# An antibody Fv against a Clostridium DNA repair polymerase

The binder covered a helical surface on which nonpolar side chains lay among acidic and basic ones. That surface belonged to a Clostridium nucleotidyltransferase/DNA polymerase involved in DNA repair, and the sequence used may be only one domain of the protein. Nothing here was measured: the structures were models, and every verdict on binding came from a prediction.

Target sequence: MLSIREVINMNIDFKICDILEKKVMTTTGEEQEIWIKKFDIFTNRNLFKQFNLKDKLEEVENIKKEVLKIVQ

Starting Fv: VH: QVQLQESGPGLVKPSETLSLTCTVSGYSEGSPYFLNWIRQPFGKGLEWMGYIGSRGYTRFNPSLKNRVTISRDTSKNQFSLKLSSVTAADTAVYYCARSDLFSGKDYWGQGTTVTVSS VL: DIQMTQSPSSLSASVGDRVTITCRASQDLDGTVNWYQQKPGKAPKLLIYYADILESGVPSRFSGSGSGTDYTFTISSLQPEDIATYFCQQNFLRSTTFGGGTKLEIK

Predicted structure:
């Protein structure tokens, strides 16, 4: 059974994924390539947790922070 | 459990557009996902053709030289493949597949054979 | 574009043998390699994802390992029902490529 905090975190991550996908869809050229990379990194976060890849997990958190600024 | 089923014409004439639909049914948790088309010529390997994301982002195999279009109709739980200007080399079994982005789970249809012949 | 070189293309082994199949990528994949089993007339079945994690219900004789550009799929003790074609798939940064496949037969 997931805790309330775990459910809240899942919903935030789903929203981040949605925004990243839309950024990829609405940009072009070099900017789009940057957003594609961020989208791909964020969607692999469970793999990074599985293998305890700390540098990649930090990158996931930085992407999350960046995207949350966009919606603020 | 998520289930996928391909449908469409089994015979397509050369130079025409191959068009297939995949119907996705069963329980879905709202997790982000990709919906893929993969093909396999008889006796040969698998070729990924492209995907469409849960919000509409598409990505295609560059070897198909922009002949591929993938679209979705979320109201019908369907997504579609169009492959333009087909030749005999496009004869294959075509699979649709769903890849859940966070769980790592994937689901495949049974495949449908498309023959390109006059 | 990421190239996947799978070897061998075919393999014949006896029941009980240890079987090893390899895939080499043209660039570092960070462990985003899947392994599929395909029996004739059937869709591919996922056996292993993220290089070394068994899918639910997959027998423990199947395993995967590797990192970087080199990935290995192993059947520790070959069984008659393991006759199939096996494919690796890279899914690094959602760029998808399949290896050429390995047809596995029993001697």
């Amino acid at each position: 059974m997931l805790s309330i905090r775990e459910v809240i975190n899942m919903n935030i991550d789903f929203k981040i994924c949605d925004i990243l996908e839309k950024k990829v869809m609405t940009t072009t050229g070099e900017e789009q390539e940057i957003w594609i990379k961020k989208f791909d990194i964020f969607t692999n976060r469970n793999l990074f947790k599985q293998f305890n890849l700390k540098d990649k997990l930090e990158e996931v958190e930085n992407i999350k922070k960046e995207v949350l600024k966009i919606v603020q | 459990q998520v289930q996928l089923q391909e449908s469409g014409p089994g015979l397509v004439k050369p130079s025409e557009t191959l068009s297939l639909t995949c119907t996705v049914s069963g329980y879905s948790e709202g997790s982000p996902y990709f919906l893929n088309w993969i093909r396999q010529p008889f006796g040969k390997g698998l070729e990924w053709m492209g995907y469409i994301g849960s919000r509409g982002y598409t990505r295609f195999n560059p070897s198909l030289k922009n002949r591929v279009t993938i679209s979705r109709d979320t109201s019908k739980n369907q997504f579609s493949l169009k492959l333009s200007s087909v030749t005999a080399a496009d004869t294959a079994v075509y699979y649709c597949a769903r890849s859940d982005l966070f769980s790592g789970k994937d689901y495949w249809g049974q495949g449908t054979t498309v023959t390109v012949s006059s | 574009d990421i190239q996947m070189t799978q070897s061998p293309s075919s393999l014949s082994a006896s029941v009980g043998d240890r079987v090893t199949i390899t895939c080499r990528a043209s660039q570092d994949l960070d462990g985003t390699v899947n392994w599929y089993q395909q029996k004739p007339g059937k869709a591919p079945k996922l056996l292993i994802y993220y290089a070394d994690i068994l899918e639910s219900g997959v027998p423990s004789r199947f395993s995967g390992s590797g990192s970087g550009t080199d990935y290995t799929f192993t059947i520790s003790s070959l069984q008659p029902e393991d006759i199939a074609t096996y494919f690796c798939q890279q899914n690094f940064l959602r760029s998808t490529t399949f290896g050429g496949g390995t047809k596995l037969e029993i001697k």

Residues are numbered sequentially along each chain, without an antibody numbering scheme.

In the starting model, heavy CDR-H2 lay against target D18, E21, V24 and M25, while heavy CDR-H3 reached target F14, C17 and the stretch from F42 to N46. The light chain met target D40, L47 and Q50. Each round was built on and compared with the current lead, the best design up to that point, which at first was the starting Fv.

## Round 1

The first variant was heavy F34->I + heavy F102->L + light R94->V. Heavy F34 had rested on target F39, and light R94 had grazed target D40 and T43. Heavy F102 had packed against target D13, F14, C17, F42 and R45, with a backbone hydrogen bond to N46.

Predicted affinity decreased, and no reliable pose emerged. Losing two aromatic rings may have cost nonpolar contact, but the three replacements could not be judged separately.

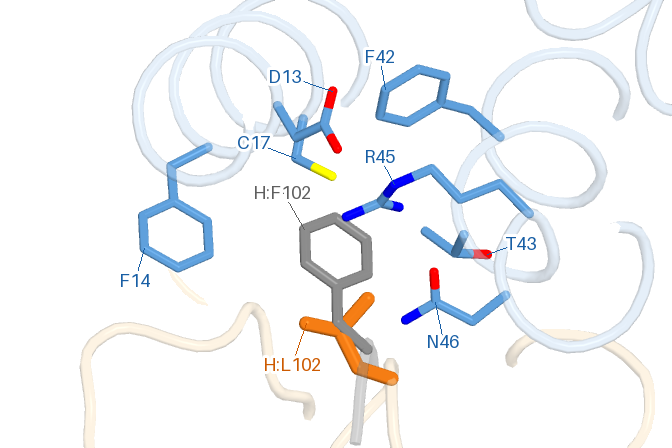
Heavy F102->L near target F14, C17, F42 and R45, with the old side chain gray, the new one orange and target residues blue. These views use one predicted model apiece and draw its polar contacts as dashes; only those that persist from model to model count as bonds in the text.

## Round 2

Heavy G53->L added a side chain in CDR-H2, where glycine had only brushed target E21.

The replacement was predicted to be neutral and was not kept. The leucine packed against target E21 and F39, and light L93 picked up target K37. There was evidently room for a larger residue, although filling it brought no clear advantage.

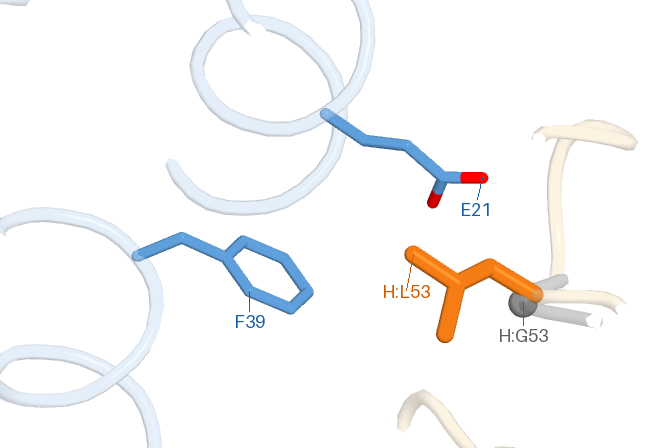
Heavy G53->L beside target E21 and F39.

## Round 3

In CDR-H1, heavy P32->V replaced a proline that had sat against target F14 and C17.

This variant came out behind in the prediction, with no trustworthy pose. Valine is similar in size but branches close to the backbone, so it may have suited the local loop shape poorly.

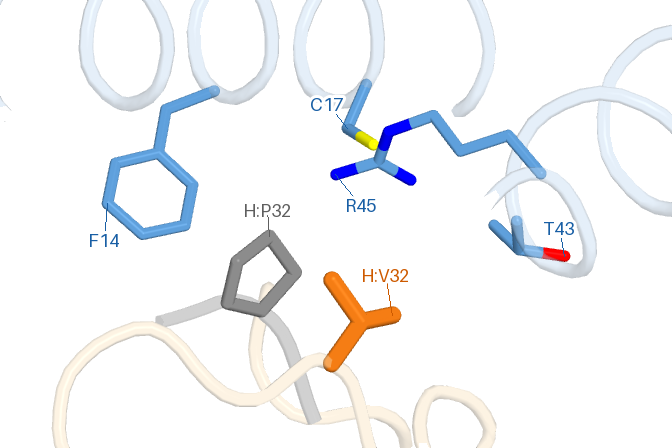
Heavy P32->V with target F14, C17, T43 and R45.

## Round 4

Next came heavy S54->G + heavy R55->E + heavy F102->L. Heavy S54 had scarcely met target E21. Heavy R55 had packed on target D18 and E21, forming a salt bridge with the first and a backbone hydrogen bond with the second. Heavy F102 had occupied the patch around target F14, C17 and F42.

Computed binding went down, and the complex could not be modelled with confidence. A glutamate beside two target acids could have been repelled, though either of the other replacements might also have been responsible.

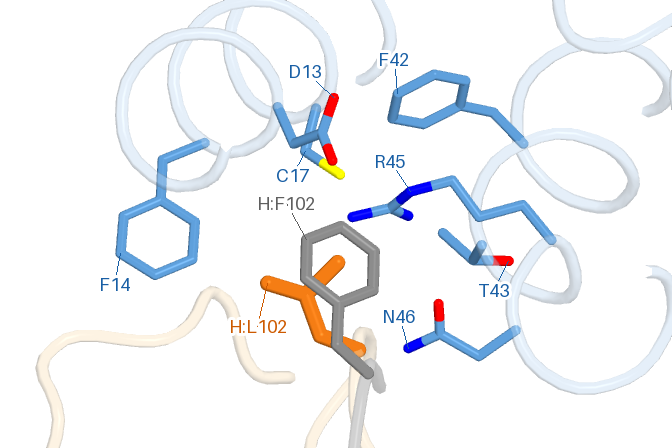
Heavy F102->L among target F14, C17, F42 and R45.

## Round 5

Light D52->M removed a charge from CDR-L2, at a position in faint contact with target F51.

Predicted affinity stayed about level, so the lead was unchanged. The methionine only skimmed target L53. Light Y50 gained contact with target F48 and light L93 with target K37, while heavy Y57 lost its backbone hydrogen bond to target E21. The position appeared too peripheral to matter much.

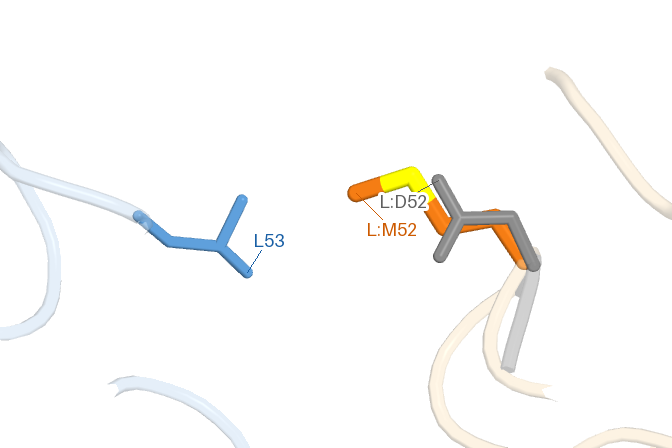
Light D52->M near target L53, with the old binder laid onto the new pose.

## Round 6

Light L93->A shortened a CDR-L3 side chain that had leaned on target D40.

The prediction put it roughly even with the current lead, and it was set aside. A leucine against a carboxylate may have contributed little, but the variant's pose was too uncertain to confirm this.

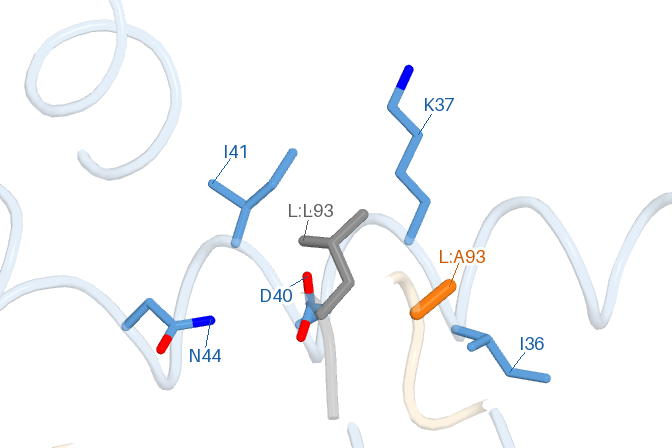
Light L93->A with target I36, K37, D40 and N44.

## Round 7

Both chains changed in heavy S31->G + heavy P32->G + light Y50->Q. Heavy S31 had touched target F14, heavy P32 had touched target F14 and C17, and light Y50 had lain against target L47.

Together they were predicted to be neutral, and none was retained. The glycines made only glancing contacts around target F14 and D18, while the new light glutamine packed on target Q50 and made a backbone hydrogen bond with it. Heavy S54 gained a hydrogen bond to target D18, but heavy R55 lost its salt bridge there and approached the like-charged target K22. Gains and losses may have cancelled. Proline was thus dispensable at heavy 32 in this combination, which suggested that the trouble in round 3 lay with valine itself.

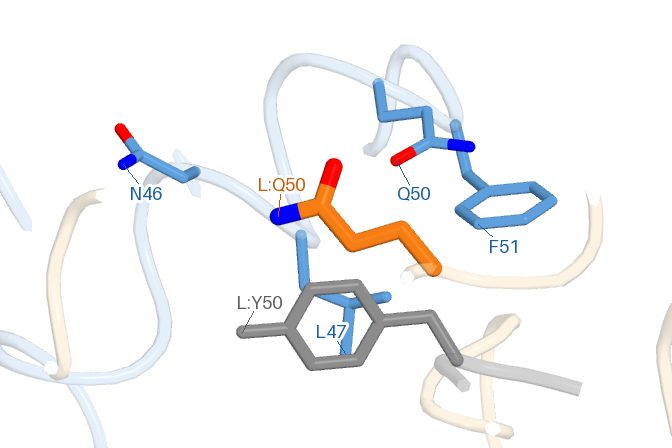
Light Y50->Q beside target N46, L47, Q50 and F51.

## Round 8

This round combined heavy G56->S + heavy R59->K + heavy F102->L. Heavy G56 had made a backbone hydrogen bond to target E21, heavy R59 had formed a salt bridge with target D40, and heavy F102 had nestled against target F14, C17 and F42.

The set was predicted to be deleterious and gave no dependable pose. All three variants containing heavy F102->L had now fallen behind. That cast suspicion on the leucine, although it had never been tested alone.

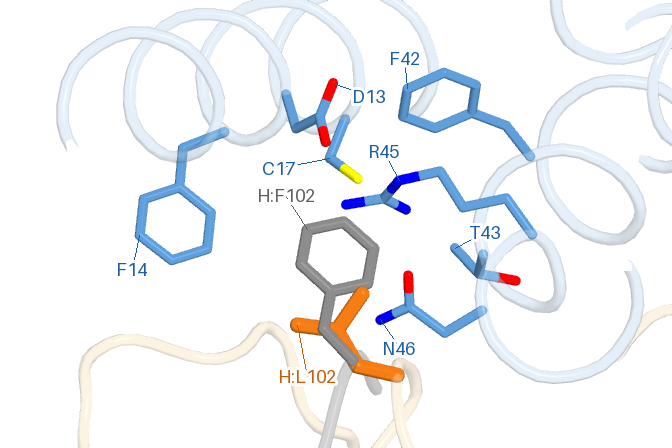
Heavy F102->L facing target F14, C17, F42 and N46.

## Round 9

Light D52->R reversed the charge of the aspartate that had lightly touched target F51.

Computed binding held about steady, and the replacement was not adopted. The arginine did pack against target F51. Acidic, nonpolar and basic residues had now performed alike here, suggesting a tolerant edge of the interface.

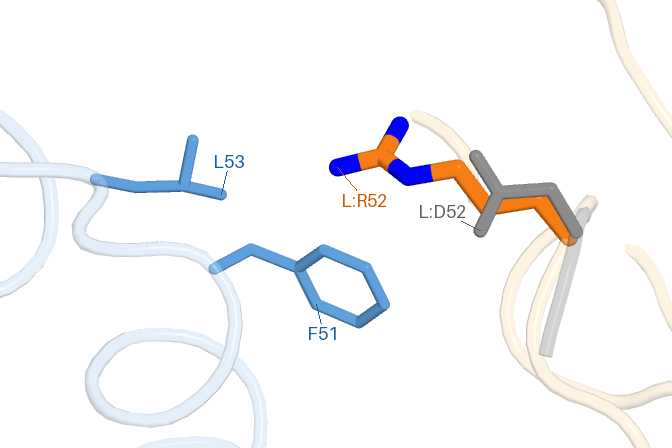
Light D52->R near target F51 and L53, with the old binder superimposed on the new pose.

## Round 10

Heavy S54->P altered a CDR-H2 residue that had made only marginal contact with target E21.

Predicted affinity increased, and this variant became the current lead. The proline's contact with target E21 was just as marginal, and target C17 exchanged heavy P32 for heavy L101 as a packing partner. These contacts did not explain the gain. Proline restricts the backbone, so it may have steadied the loop in a useful shape.

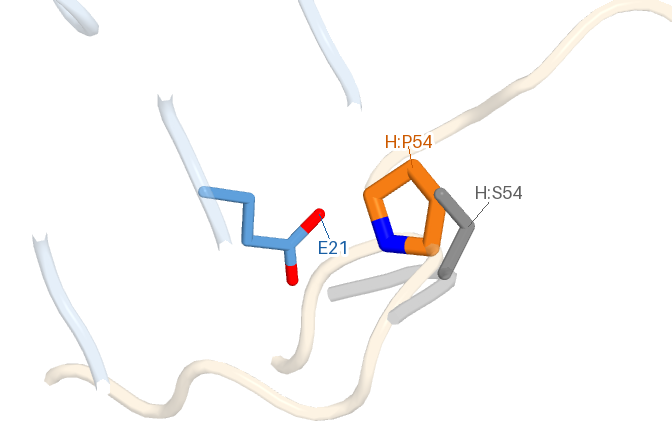
Heavy S54->P next to target E21.

## Round 11

Heavy Y57->F removed a hydroxyl group. In the current lead, the tyrosine had packed against target E21, V24, M25, I36 and F39, with a backbone hydrogen bond to E21.

The variant came out neither ahead nor behind in the prediction, and tyrosine stayed. Phenylalanine preserved the hydrogen bond and all the packing except that with target F39. The ring therefore seemed to matter more than its hydroxyl.

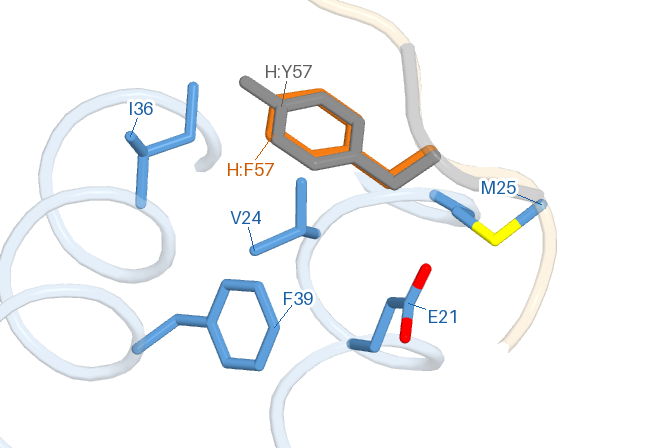
Heavy Y57->F against target E21, V24, M25, I36 and F39.

## Round 12

In CDR-H3, heavy S103->T added a methyl group to a residue that had just reached target N46.

This was predicted to be neutral and was not carried forward. Threonine made the same weak contact, so the methyl apparently found nothing useful to cover.

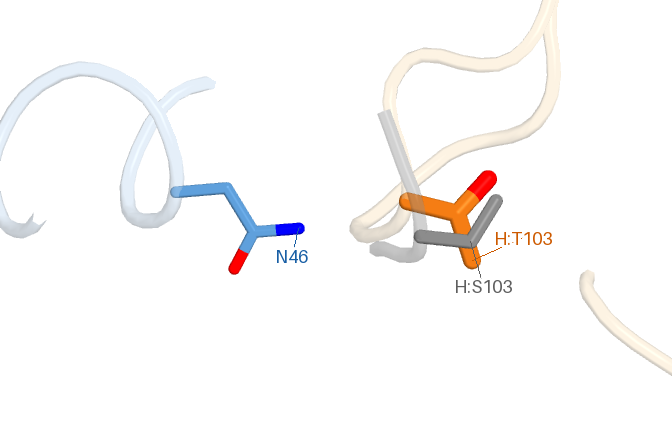
Heavy S103->T beside target N46.

## Round 13

The next combination was heavy G53->N + heavy R55->K + light Y50->F. Heavy G53 had grazed target E21, and light Y50 had by now settled on target F51. Heavy R55 had held its packing and bonds with target D18 and E21, while lying close to the positive charge of target K22.

Computed binding went down sharply, and no convincing pose was found. Asparagine may have been too polar for the space beside target F39, and lysine would have kept a positive charge near target K22. Neither idea was tested separately, nor was the loss of the light-chain hydroxyl.

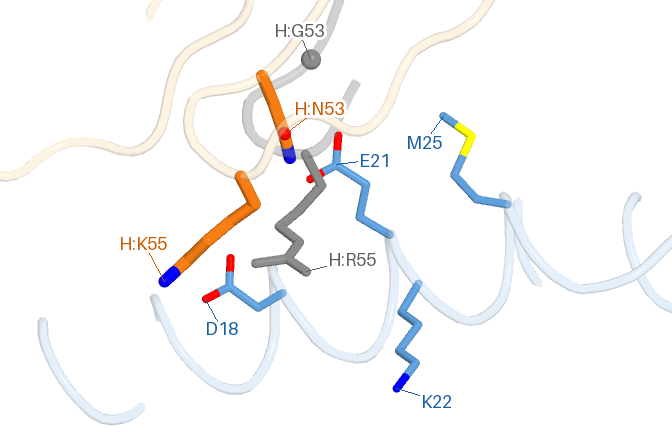
Heavy R55->K + heavy G53->N near target D18, E21, K22 and M25.

## Round 14

Heavy L101->S put a small polar residue where leucine had packed on target C17 and T43.

The replacement was predicted to be deleterious, and its pose was unreliable. Serine was probably too short and too polar to cover the surface that leucine had buried.

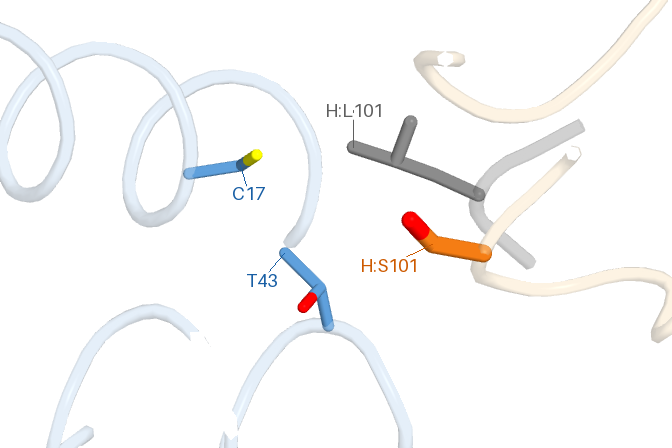
Heavy L101->S with target C17 and T43.

## Round 15

Heavy Y57->W enlarged the ring that had lain across target E21, V24, M25, I36 and F39.

It came out far ahead in the prediction and took over as the current lead. Tryptophan kept the same partners and the backbone hydrogen bond to target E21. New packing joined heavy L101 to target F39, heavy F102 to target T43, and light Y49 to target L47. Meanwhile, heavy R59 lost its salt bridge to target D40, heavy L101 left target C17, and heavy F102 lost its hydrogen bond to target N46.

Since phenylalanine had merely matched tyrosine, the likely advantage was the broader indole ring, which could cover this largely nonpolar patch more fully.

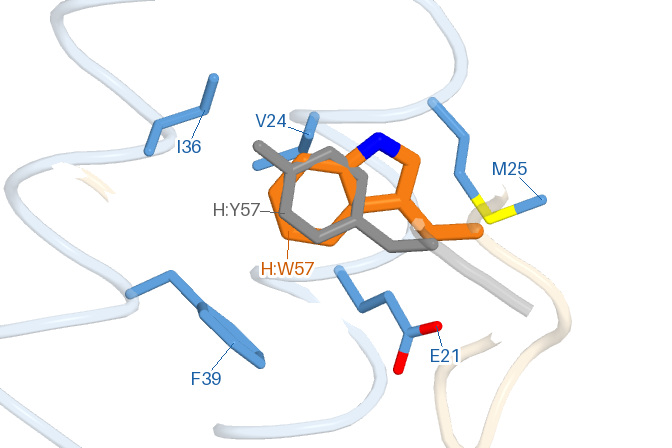
Heavy Y57->W against target E21, V24, M25, I36 and F39.

## Round 16

Three positions changed in heavy G53->L + heavy R55->L + light I53->N. Heavy G53 had hardly touched target E21. Heavy R55 had packed on target D18, E21, K22 and M25, with its salt bridge to D18, backbone hydrogen bond to E21 and charge near K22. Light I53 had rested on target L47 and F51.

Computed binding went up, and all three replacements entered the current lead. The pose shifted. Heavy L53 packed on target E21 and F39, while heavy F34 and W57 lost contact with F39. Heavy L55 packed on target D18, E21 and K22 and kept the backbone hydrogen bond. Light N53 hydrogen-bonded to target Q50. Elsewhere, heavy F102 regained its bond to target N46, light D30 reached target K56, and light T32 replaced light Y49 against target L47.

Relief of repulsion near target K22 may have offset the lost salt bridge. However, no single replacement could be credited, and heavy G53->L alone had been neutral in an earlier background.

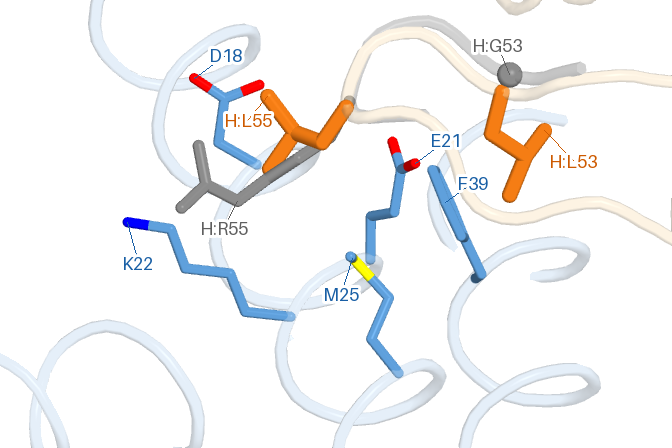
Heavy R55->L + heavy G53->L with target D18, E21, K22, M25 and F39.

## Round 17

Heavy F102->S removed the ring that had packed against target F14, C17, F42, T43 and R45, at a residue whose backbone bonded to target N46.

Predicted affinity decreased steeply, leaving no credible pose. This single replacement showed the position's importance directly. Serine presumably left the nonpolar patch unfilled, an explanation also consistent with the setbacks of the leucine-containing variants.

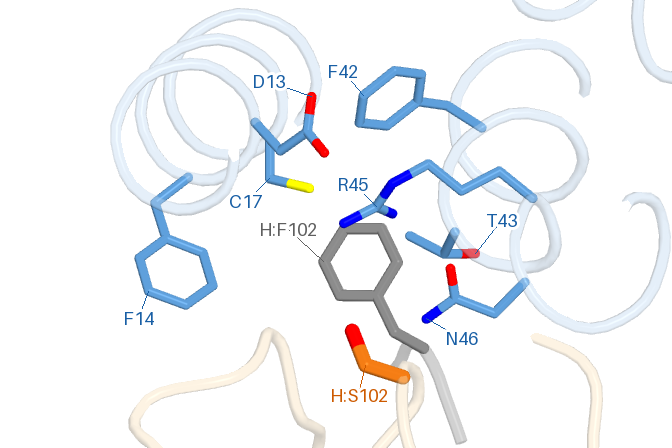
Heavy F102->S among target F14, C17, F42, T43 and R45.

## Round 18

Light F92->S replaced a CDR-L3 ring that had lain against target N44.

The variant came out behind in the prediction and was dropped. Serine formed a hydrogen bond to target D40, but light R94 lost its backbone bond to that residue and its packing on target I36. Light D30 moved from target K56 to F48. The new hydrogen bond apparently did not repay the loss of the ring and neighbouring contacts.

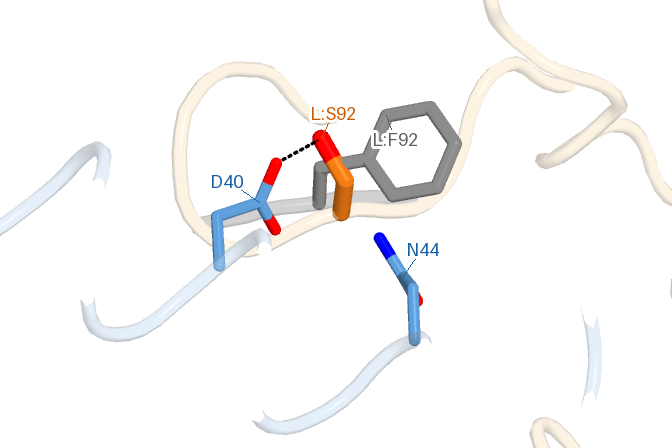
Light F92->S near target D40 and N44.

## What the target wanted from a binder

The best design was the lead from round 16, carrying heavy G53->L + heavy S54->P + heavy R55->L + heavy Y57->W + light I53->N. Its predicted affinity was far above that of the starting Fv, and its interface was modelled with confidence.

Final Fv: VH: QVQLQESGPGLVKPSETLSLTCTVSGYSEGSPYFLNWIRQPFGKGLEWMGYILPLGWTRFNPSLKNRVTISRDTSKNQFSLKLSSVTAADTAVYYCARSDLFSGKDYWGQGTTVTVSS VL: DIQMTQSPSSLSASVGDRVTITCRASQDLDGTVNWYQQKPGKAPKLLIYYADNLESGVPSRFSGSGSGTDYTFTISSLQPEDIATYFCQQNFLRSTTFGGGTKLEIK

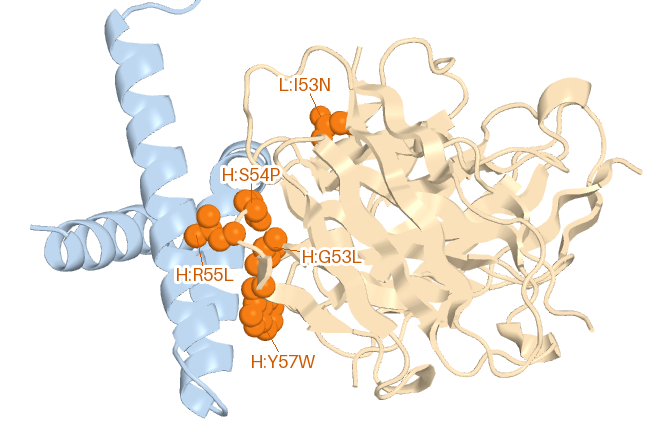
The whole final complex, with the target pale blue, the binder pale orange and side chains that differ from the start shown as orange spheres.

The predictions favored nonpolar coverage at two main sites. Heavy 57 did best with tryptophan, lying over target V24, M25 and I36. Heavy 102 did best with phenylalanine against target F14, C17 and F42, supported by leucine at heavy 101 on target F39 and T43.

In CDR-H2, the predictions favored proline at heavy 54, and the final backbone at heavy 55 to 57 hydrogen-bonded to target E21. Leucines at heavy 53 and 55 and asparagine at light 53 were supported only as a group. The light chain did better with phenylalanine than serine at 92. It also supplied salt bridges from light D30 to target K56 and from light R94 to target D40, although their value was never isolated. Light 52, light 93 and heavy 103 tolerated the replacements tried.

The predictions argued against serine at heavy 101, heavy 102 or light 92, and against valine at heavy 32. More tentatively, they disfavored leucine at heavy 102 and glutamate or lysine at heavy 55, each seen only in combinations.